# Editing a minibinder against a rhodanese domain protein

The target was a rhodanese domain-containing protein from Alphaproteobacteria. Its binding site consisted mostly of loops, chiefly a long stretch from L70 to L91 that mixed prolines, other nonpolar residues and arginines. R37 and L136 contributed from other loops, and R141, D165 and E168 from helices. All the structures and binding outcomes described here were computed, and none was measured.

Target sequence: MPRRRLAFLASALLLLAGAGEEVGWPEGGGFRTDDYRAPTPLTVPGGRTIDTQEARALFERRGAVWMDVLPAARRPEGLAPGALWRPSPRLGIPGSLWLPEAGGGALSPAVEAWFRDTLAGATGGDLGRPVVFYCLADCWRSWNAAKRAAGWGHREVLWYRDGTDGWEAAGLPTEVLHPAPGGP

Starting binder, 68 residues: QDPLANPEYFDRLEEFLREYKGPNLYELYTGPDEELEEVLEKMRENGFSEEQVEAYRELMKLVRKQYR

Here is the predicted structure of the unmutated complex.
């Protein structure tokens, strides 16, 4: 039995007692729509929070759908024509679908349909298929996406709260991601 | 020459940002102005000219609008 599981169980019990007061989010507050850097809760409605060890185990077993929802910057309209646009590539968990717009609290109908259709396609319409949502550590966007997917009836929604920050800190592999097709 | 038109400026900026242990890119795009100001001050401390610092400020002002 790995020492991390014992420490994790003990930490989870302590965190429930001590971390139940993540009060940055009102009860019944819906989706986060601004101040996406505020401290996140430790839980997500309708989903289960996983850490890096659980995420790694899931990744190695295959079978889960992985969704990255870190926003992508587009070339700004006000940028001079001669200026370069050199956004950093998104390095995410291998095999992920990247839906840069899906983590907003208020989604346009087009973005919502794109997210819902992409998720339905990736899960083969199976609401029991595990789906992992992530971005960076303490990222409200992955919390929003997980909550929304659970609200659509997905029964195994996993929120990887530490995201690629935790993944990279554990020395786990990444790959360059490109936005999923059909986005707005 | 405009720093934003200069590939060498971006090469240097990207190296600086990789070494800097402040807010990550998501935090800079979505976070408060104070965190951007901290990065700009670190740029000054690392030898970027005021023109180069202001070029980054103006770039980030435009990009951050996408996240507001």
């Amino acid at each position: 039995m790995p020492r991390r599981r014992l420490a994790f169980l003990a930490s989870a019990l302590l965190l429930l007692a001590g971390a139940g007061e993540e009060v940055g989010w009102p009860e019944g507050g819906g989706f986060r729509t601004d101040d996406y850097r505020a401290p996140t809760p430790l839980t997500v409605p309708g989903g289960r929070t996983i850490d890096t060890q659980e995420a790694r185990a899931l990744f190695e077993r295959r079978g889960a759908v992985w969704m990255d929802v870190l926003p992508a910057a587009r070339r700004p309209e006000g940028l001079a024509p001669g200026a370069l646009w050199r956004p950093s590539p998104r390095l995410g968990i291998p095999g992920s679908l990247w839906l840069p717009e899906a983590g907003g609290g208020a989604l346009s109908p087009a973005v919502e349909a794109w997210f819902r259709d992409t998720l339905a396609g990736a899960t083969g319409g199976d609401l029991g298929r595990p789906v992992v949502f992530y971005c960076l550590a303490d990222c409200w966007r992955s919390w929003n996406a997980a909550k929304r997917a659970a609200g659509w009836g997905h029964r195994e929604v996993l929120w990887y709260r530490d995201g690629t920050d935790g993944w990279e800190a554990a020395g786990l592999p990444t790959e360059v991601l490109h936005p999923a097709p059909g986005g707005p | 020459q405009d720093p934003l038109a200069n590939p060498e400026y971006f090469d240097r900026l990207e190296e600086f940002l990789r070494e800097y242990k402040g807010p990550n890119l998501y935090e800079l795009y979505t976070g408060p102005d104070e965190e951007l100001e901290e990065v700009l001050e670190k740029m000054r401390e690392n030898g970027f000219s005021e023109e180069q610092v202001e070029a980054y400020r103006e770039l980030m002002k435009l990009v951050r609008k996408q996240y507001r």

The starting binder laid its N-terminal loop and helix 1 against target L84 and R86, helix 2 against the region around target R37, P71 and L136, and helix 4 along target P71 to L79. Each mutant was compared with the baseline, meaning the best design found up to that point. Edits always refer to binder residues.

## The N-terminal region and helix 4

The first mutant, A5G with Q66K, brought a predicted loss of affinity. Binder Q66, in helix 4, had rested against target R74 and hydrogen bonded to its backbone. Lysine gave up both interactions and placed a positive charge beside that arginine, while binder Y67 lost its hydrogen bond to the backbone of target A73. Position 5, in the N-terminal loop, only grazed target G82, A83 and L84 with either residue. Charge repulsion was a plausible cause, although glycine could also have loosened the loop.

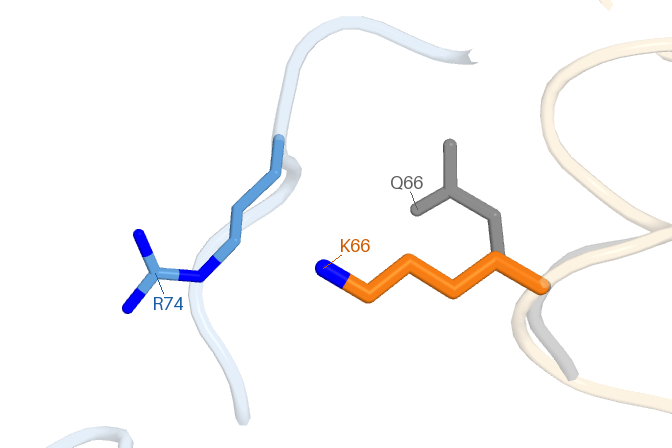
Q66K beside target R74, with the old binder laid onto the new pose, the old side chain in gray, the new one in orange and target residues in blue. Only one of the repeated predictions is pictured each time, with dashes for its possible hydrogen bonds; the text counts only contacts that most of the models share.

The F10Q mutant, set against the baseline, was predicted to bind about equally well. Binder F10, in helix 1, had lain against target L84 and R86. Glutamine kept those contacts and added a hydrogen bond to the L84 backbone. The new polar interaction may have offset the loss of the aromatic surface, but the edit was not kept.

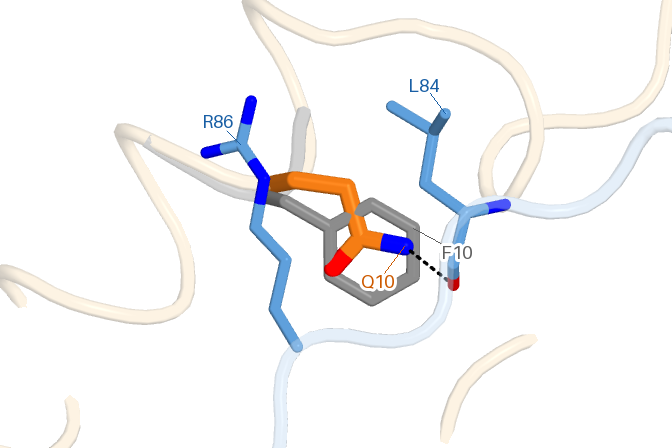
F10Q with target L84 and R86, the old binder superposed on the new pose.

Combining L4F with N24K reduced predicted binding. Position 4 retained its main-chain hydrogen bond with target L84, and the new ring reached target A83. In the loop before helix 2, binder N24 had contacted target L136, whereas lysine merely brushed target E168. Binder Y26 and Y29 gained hydrogen bonds to the target backbone, but binder L62 lost touch with target L79. This mutant alone could not show which edit was responsible.

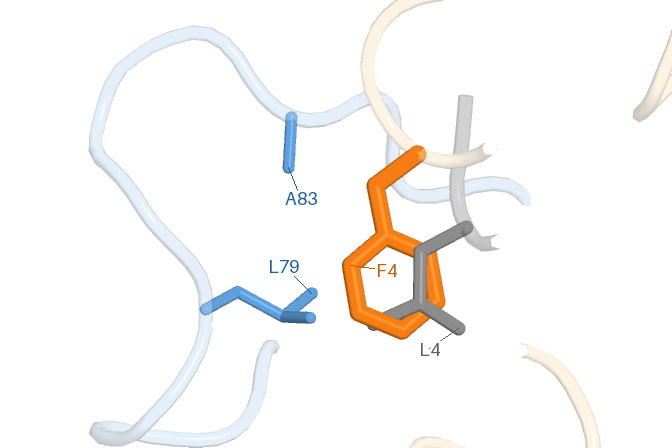
L4F with target L79 and A83.

For L62F, the predicted outcome was a loss of affinity. Leucine and phenylalanine at this helix 4 position both sat against target P76, G78 and L79, so the contacts did not explain the decline. A broad, rigid ring may simply have fitted this shallow stretch of loop less well.

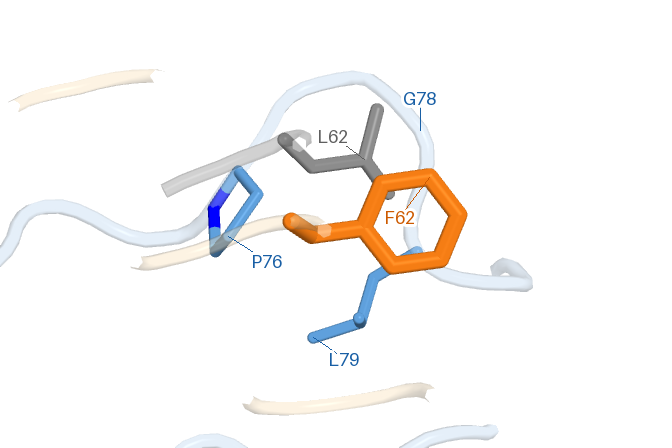
L62F with target P76, G78 and L79.

## Helix 3 and the helix 4 face

The binder with E35Q was modelled as comparable to the baseline. Neither residue at this helix 3 position made a lasting contact with the target, which probably explained why removing the charge mattered so little. The starting design remained the baseline.

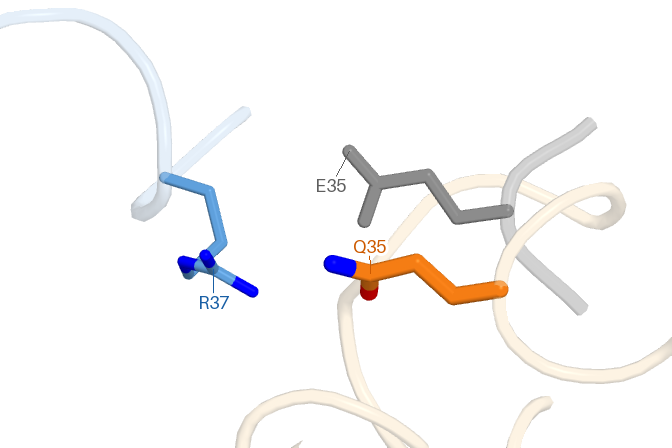
E35Q, drawn with target R37.

In silico, the affinity of the L59I mutant was on par with the baseline. Binder L59, in helix 4, had touched target L79. Isoleucine kept that contact and also reached target W85. These hydrophobic neighbours seemed to accept either isomer, and the edit was not carried forward.

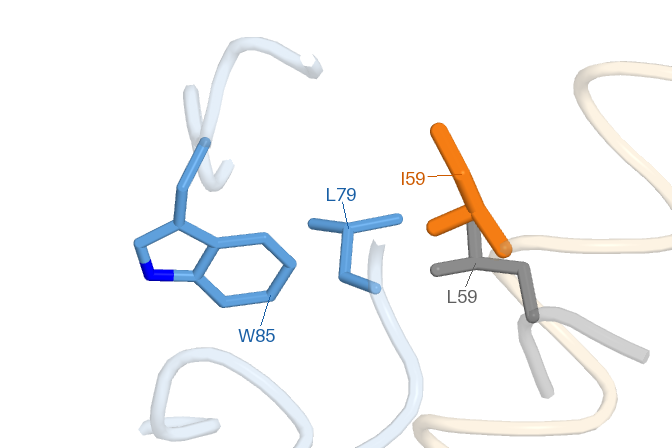
L59I with target L79 and W85.

Y67F gave a predicted gain in affinity. At the end of helix 4, tyrosine had packed against target P71 and A73 and hydrogen bonded to the backbone of target A72 and A73. Phenylalanine kept the packing without the hydrogen bonding. A hydroxyl must shed water to enter an interface, and its bonds here may not have repaid that cost. The Y67F mutant became the baseline.

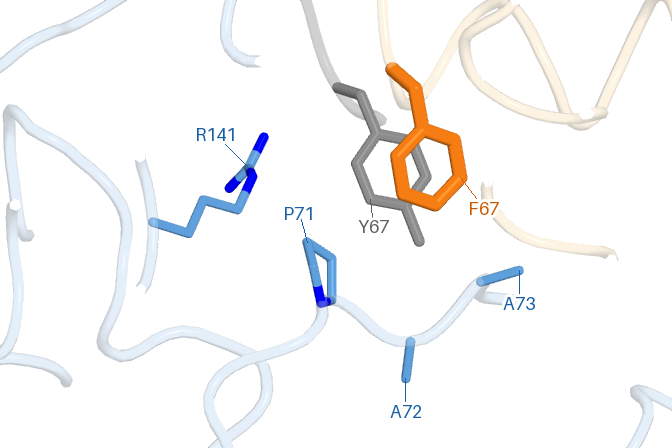
Y67F with target P71, A72, A73 and R141.

The mutant carrying E14D and L62M was a predicted equal of this new baseline. The shorter aspartate in helix 1 preserved the salt bridge to target R86. Methionine covered target P76, G78 and L79 as leucine had, although binder L59 slipped away from L79. Conserving the charge at one position and a pliable nonpolar chain at the other apparently sufficed. Neither edit was kept.

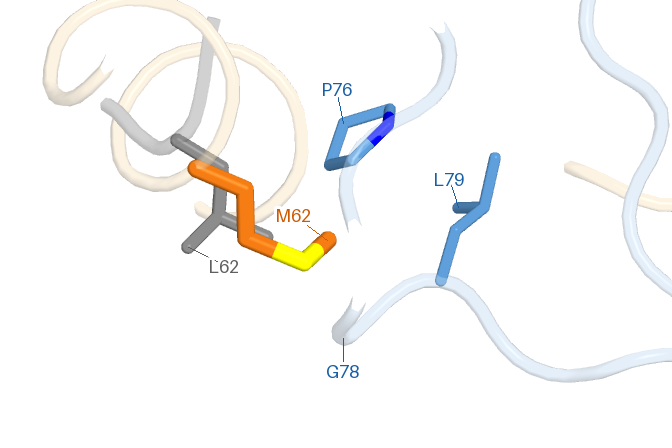
L62M with target P76, G78 and L79.

## The N-terminal loop at target A83 and L84

Pairing L4F with A5L sharply reduced predicted binding. The phenylalanine touched target L79 and A83 and kept the main-chain hydrogen bond with target L84. Leucine at position 5 made no more than alanine's glancing contact with target G82 to L84, and binder L59 gained target W85. The contacts offered no clear reason for so large a drop.

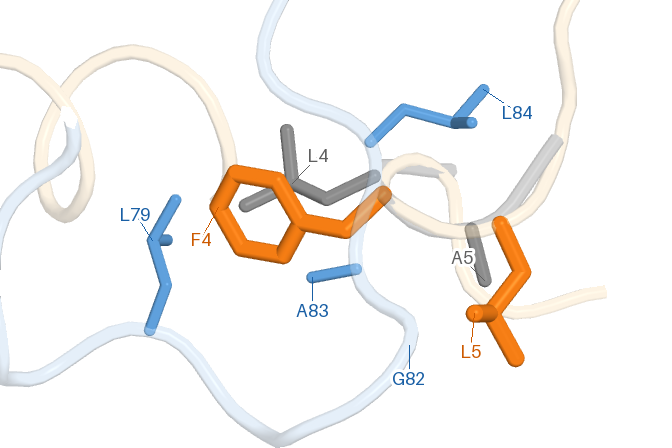
L4F and A5L with target L79, G82, A83 and L84.

For L4F alone, the prediction was a large loss of affinity. The ring again lay on target A83 with the backbone bond to L84 intact. Binder L59 gained target W85, while binder L62 lost target L79. L4F was therefore enough to cause a steep decline, and all the mutants containing it had fared worse than their baselines. The ring may have crowded the place where the N-terminal loop and helix 4 met the same target loop.

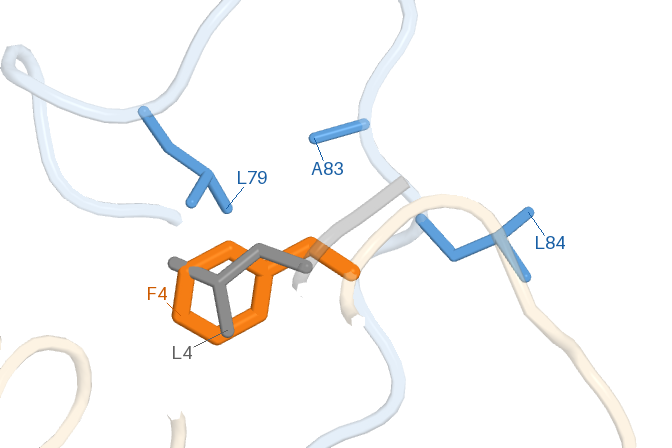
L4F with target L79, A83 and L84.

## Helix 2 and its surroundings

The binder with Y26F was predicted to match the baseline. Y26, in helix 2, had contacted target L70, P71 and L136, and phenylalanine retained L70 and P71. In this pose the ring seemed to matter more than the hydroxyl. Tyrosine stayed in the baseline.

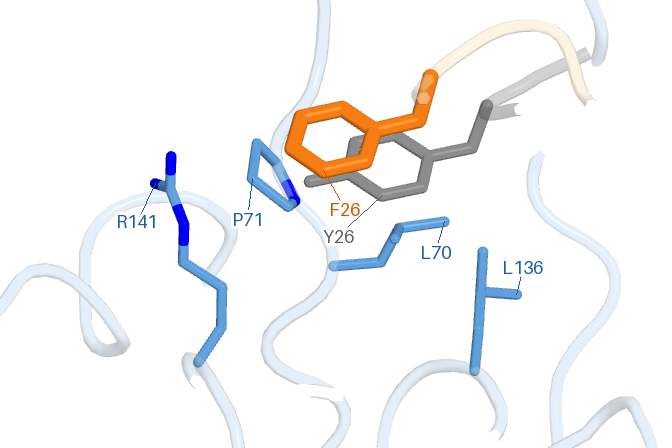
Y26F with target L70, P71, L136 and R141.

In silico, the affinity of the T30S mutant improved over the baseline. Threonine in helix 2 had only leaned on target R37, whereas serine hydrogen bonded to it through both side chain and backbone. The surrounding contacts shifted too. Binder P23 and N24 met target L91, with N24 bonding to its backbone, and binder Y26 left target P71 and L136. Removing a methyl group may have let the helix settle into a better position against the arginine. T30S joined Y67F in the baseline.

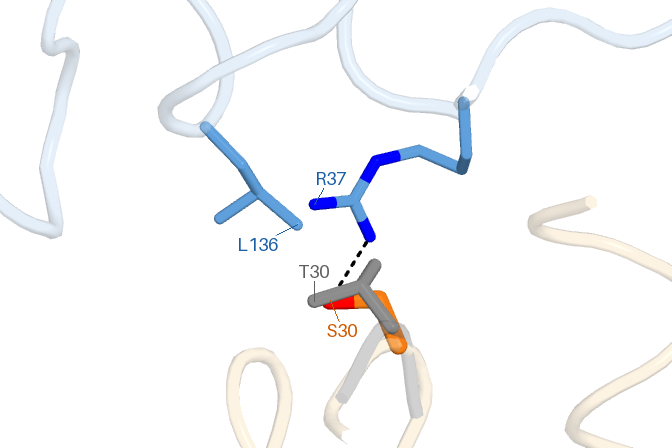
T30S with target R37 and L136, the old binder laid onto the new pose.

E14K together with Y29Q produced a large predicted loss of affinity. Binder E14 had formed a salt bridge with target R86, but lysine, sharing the arginine's charge, found no stable partner. Binder Y29, in helix 2, had packed against target A73 and S88 and bonded to the S88 backbone, while glutamine only skimmed A73. The contacts of binder P23 and N24 with target L91 also vanished. Two parts of the interface were disturbed at once, so the blame could not be divided.

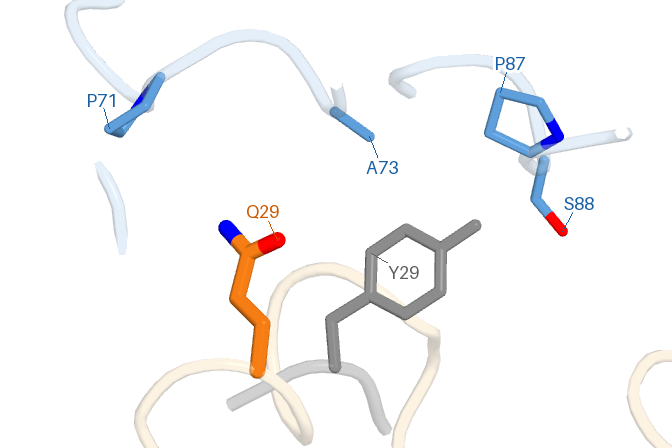
Y29Q with target P71, A73, P87 and S88.

The L25I mutant was modelled as a weaker binder than the baseline. L25, in helix 2, had touched target S88 and hydrogen bonded to it through the binder's main chain. Isoleucine kept only the packing, and binder P23 and N24 lost target L91. Branching close to the backbone may have sat awkwardly at the start of this helix, though the contacts did not establish the cause.

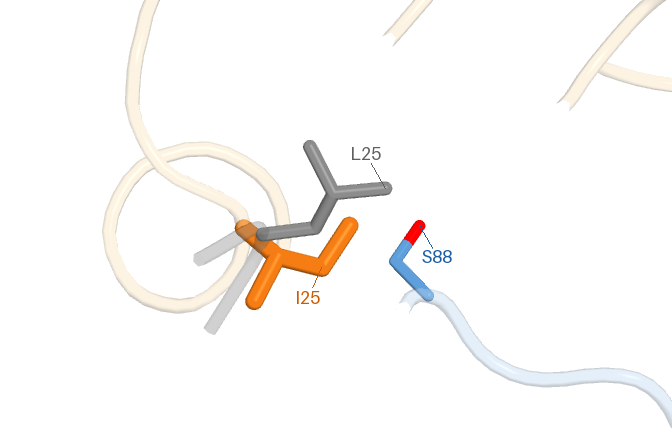
L25I with target S88, the old binder superposed on the new pose.

## The target loop from P76 to L91 and the patch at D165

F10Q, tried again on the baseline containing T30S and Y67F, left predicted binding essentially unchanged. Glutamine once more lay against target L84 and R86 and bonded to the L84 backbone. Binder L4 and Y26 picked up contacts with target A83 and A72, respectively, while hydrogen bonds from binder P7 to target R86 and from binder N24 to target L91 disappeared. Position 10 thus tolerated an amide in both backgrounds, but phenylalanine was retained.

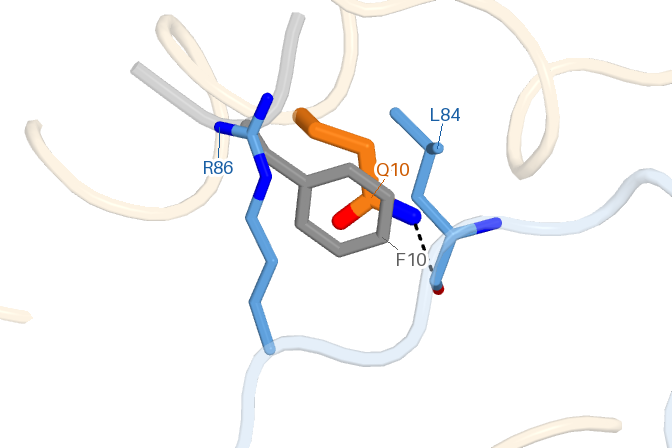
F10Q with target L84 and R86.

For A5P, the computed outcome was a large loss of affinity. Proline itself scarcely met target A83 and L84, but neighbouring binder L4 lost its main-chain hydrogen bond with L84. Farther away, binder L25 lost its bond to target S88 as Y26 gained one. Proline restricts backbone geometry and lacks an amide hydrogen, so it probably distorted the loop that presented L4.

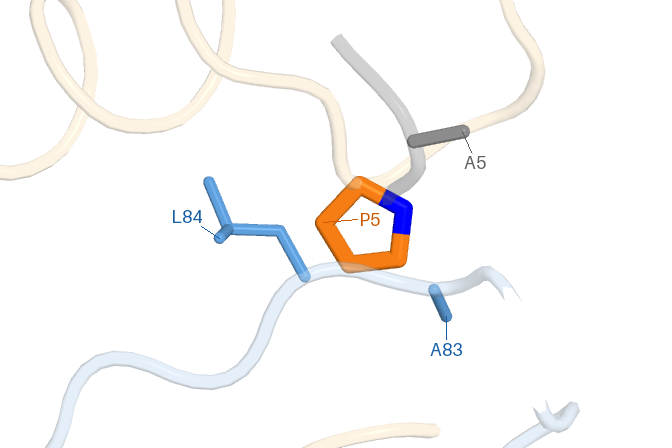
A5P with target A83 and L84, the old binder laid onto the new pose.

The binder with E27S and L62K was comparable to the baseline in predicted affinity. E27, in helix 2, had begun in a salt bridge with target R37, but in the current pose it lay against target D165, close to the like charges of D165 and E168. Serine removed that repulsion and made only faint contact with target L136. Lysine at position 62 kept target P76 but lost G78, and binder L25 lost its bond to target S88. Gains and losses may have cancelled, and neither edit was kept.

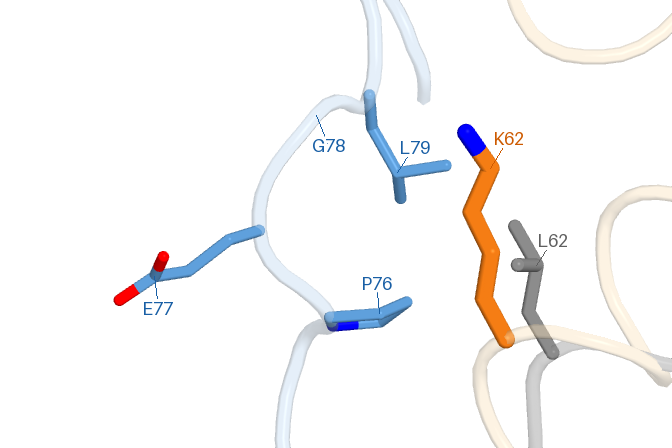
L62K with target P76, E77, G78 and L79.

In silico, the mutant combining L25P and E27R improved on the baseline's affinity. Arginine replaced the repulsion at target D165 with a salt bridge, although it also came near positively charged target R37. Proline, often comfortable in the first turn of a helix, gave up the hydrogen bond to target S88 and hardly touched it. Binder Y26 gained a bond to the target P71 backbone and a contact with target W98. The L91 contacts were lost, as with L25I, so they were evidently dispensable in this combination. Charge matching was a likely contributor, but neither edit was tested alone. Both were kept.

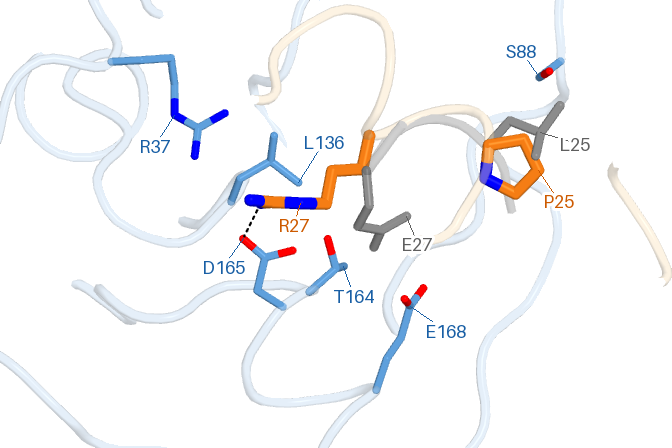
E27R and L25P with target R37, S88, L136, T164, D165 and E168.

## The interface as a whole

That last mutant was the best design overall, carrying L25P, E27R, T30S and Y67F. Its predicted binding was far better than that of the starting design, and its interface was modelled with confidence.

Final binder: QDPLANPEYFDRLEEFLREYKGPNPYRLYSGPDEELEEVLEKMRENGFSEEQVEAYRELMKLVRKQFR

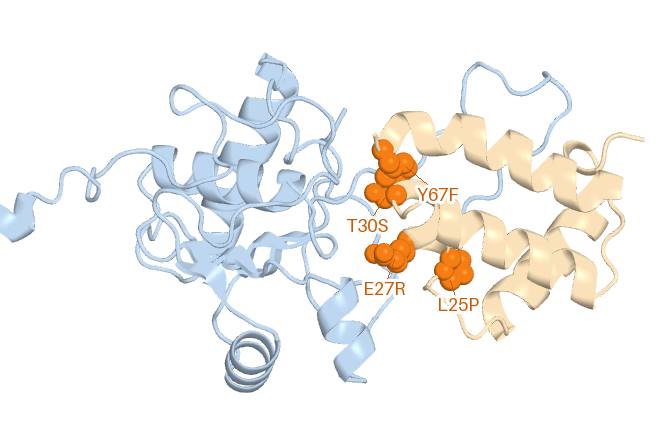
The final complex, with the target in pale blue, the binder in pale orange and the side chains that differ from the start as orange spheres.

Along target L84 and R86, the predictions favored leucine at binder position 4, with its backbone bond to L84 intact, and alanine at 5. Binder P7 and either phenylalanine or glutamine at 10 covered this stretch, and acidic residues at 11 and 14 paired with R86. Phenylalanine at 4 and proline at 5 were the clearest edits to avoid.

On helix 2, the predictions favored a small hydroxyl side chain at 30 for target R37, and arginine at 27 for target D165 together with proline at 25. Isoleucine at 25 was disfavored. An aromatic ring at 26 nestled among target L70, A73, S88 to R90 and W98, while Y29 engaged A73 and S88. Replacing Y29 while reversing the charge at 14 was predicted to be very costly.

On helix 4, the predictions favored aliphatic residues at 59, 62 and 63 against target P76 to L79 and W85. Flexible substitutes at 62 were tolerated in paired edits, but phenylalanine there was disfavored. The preferred design kept neutral glutamine at 66 beside target R74, and placed a ring without a hydroxyl at 67 against target P71 and A73.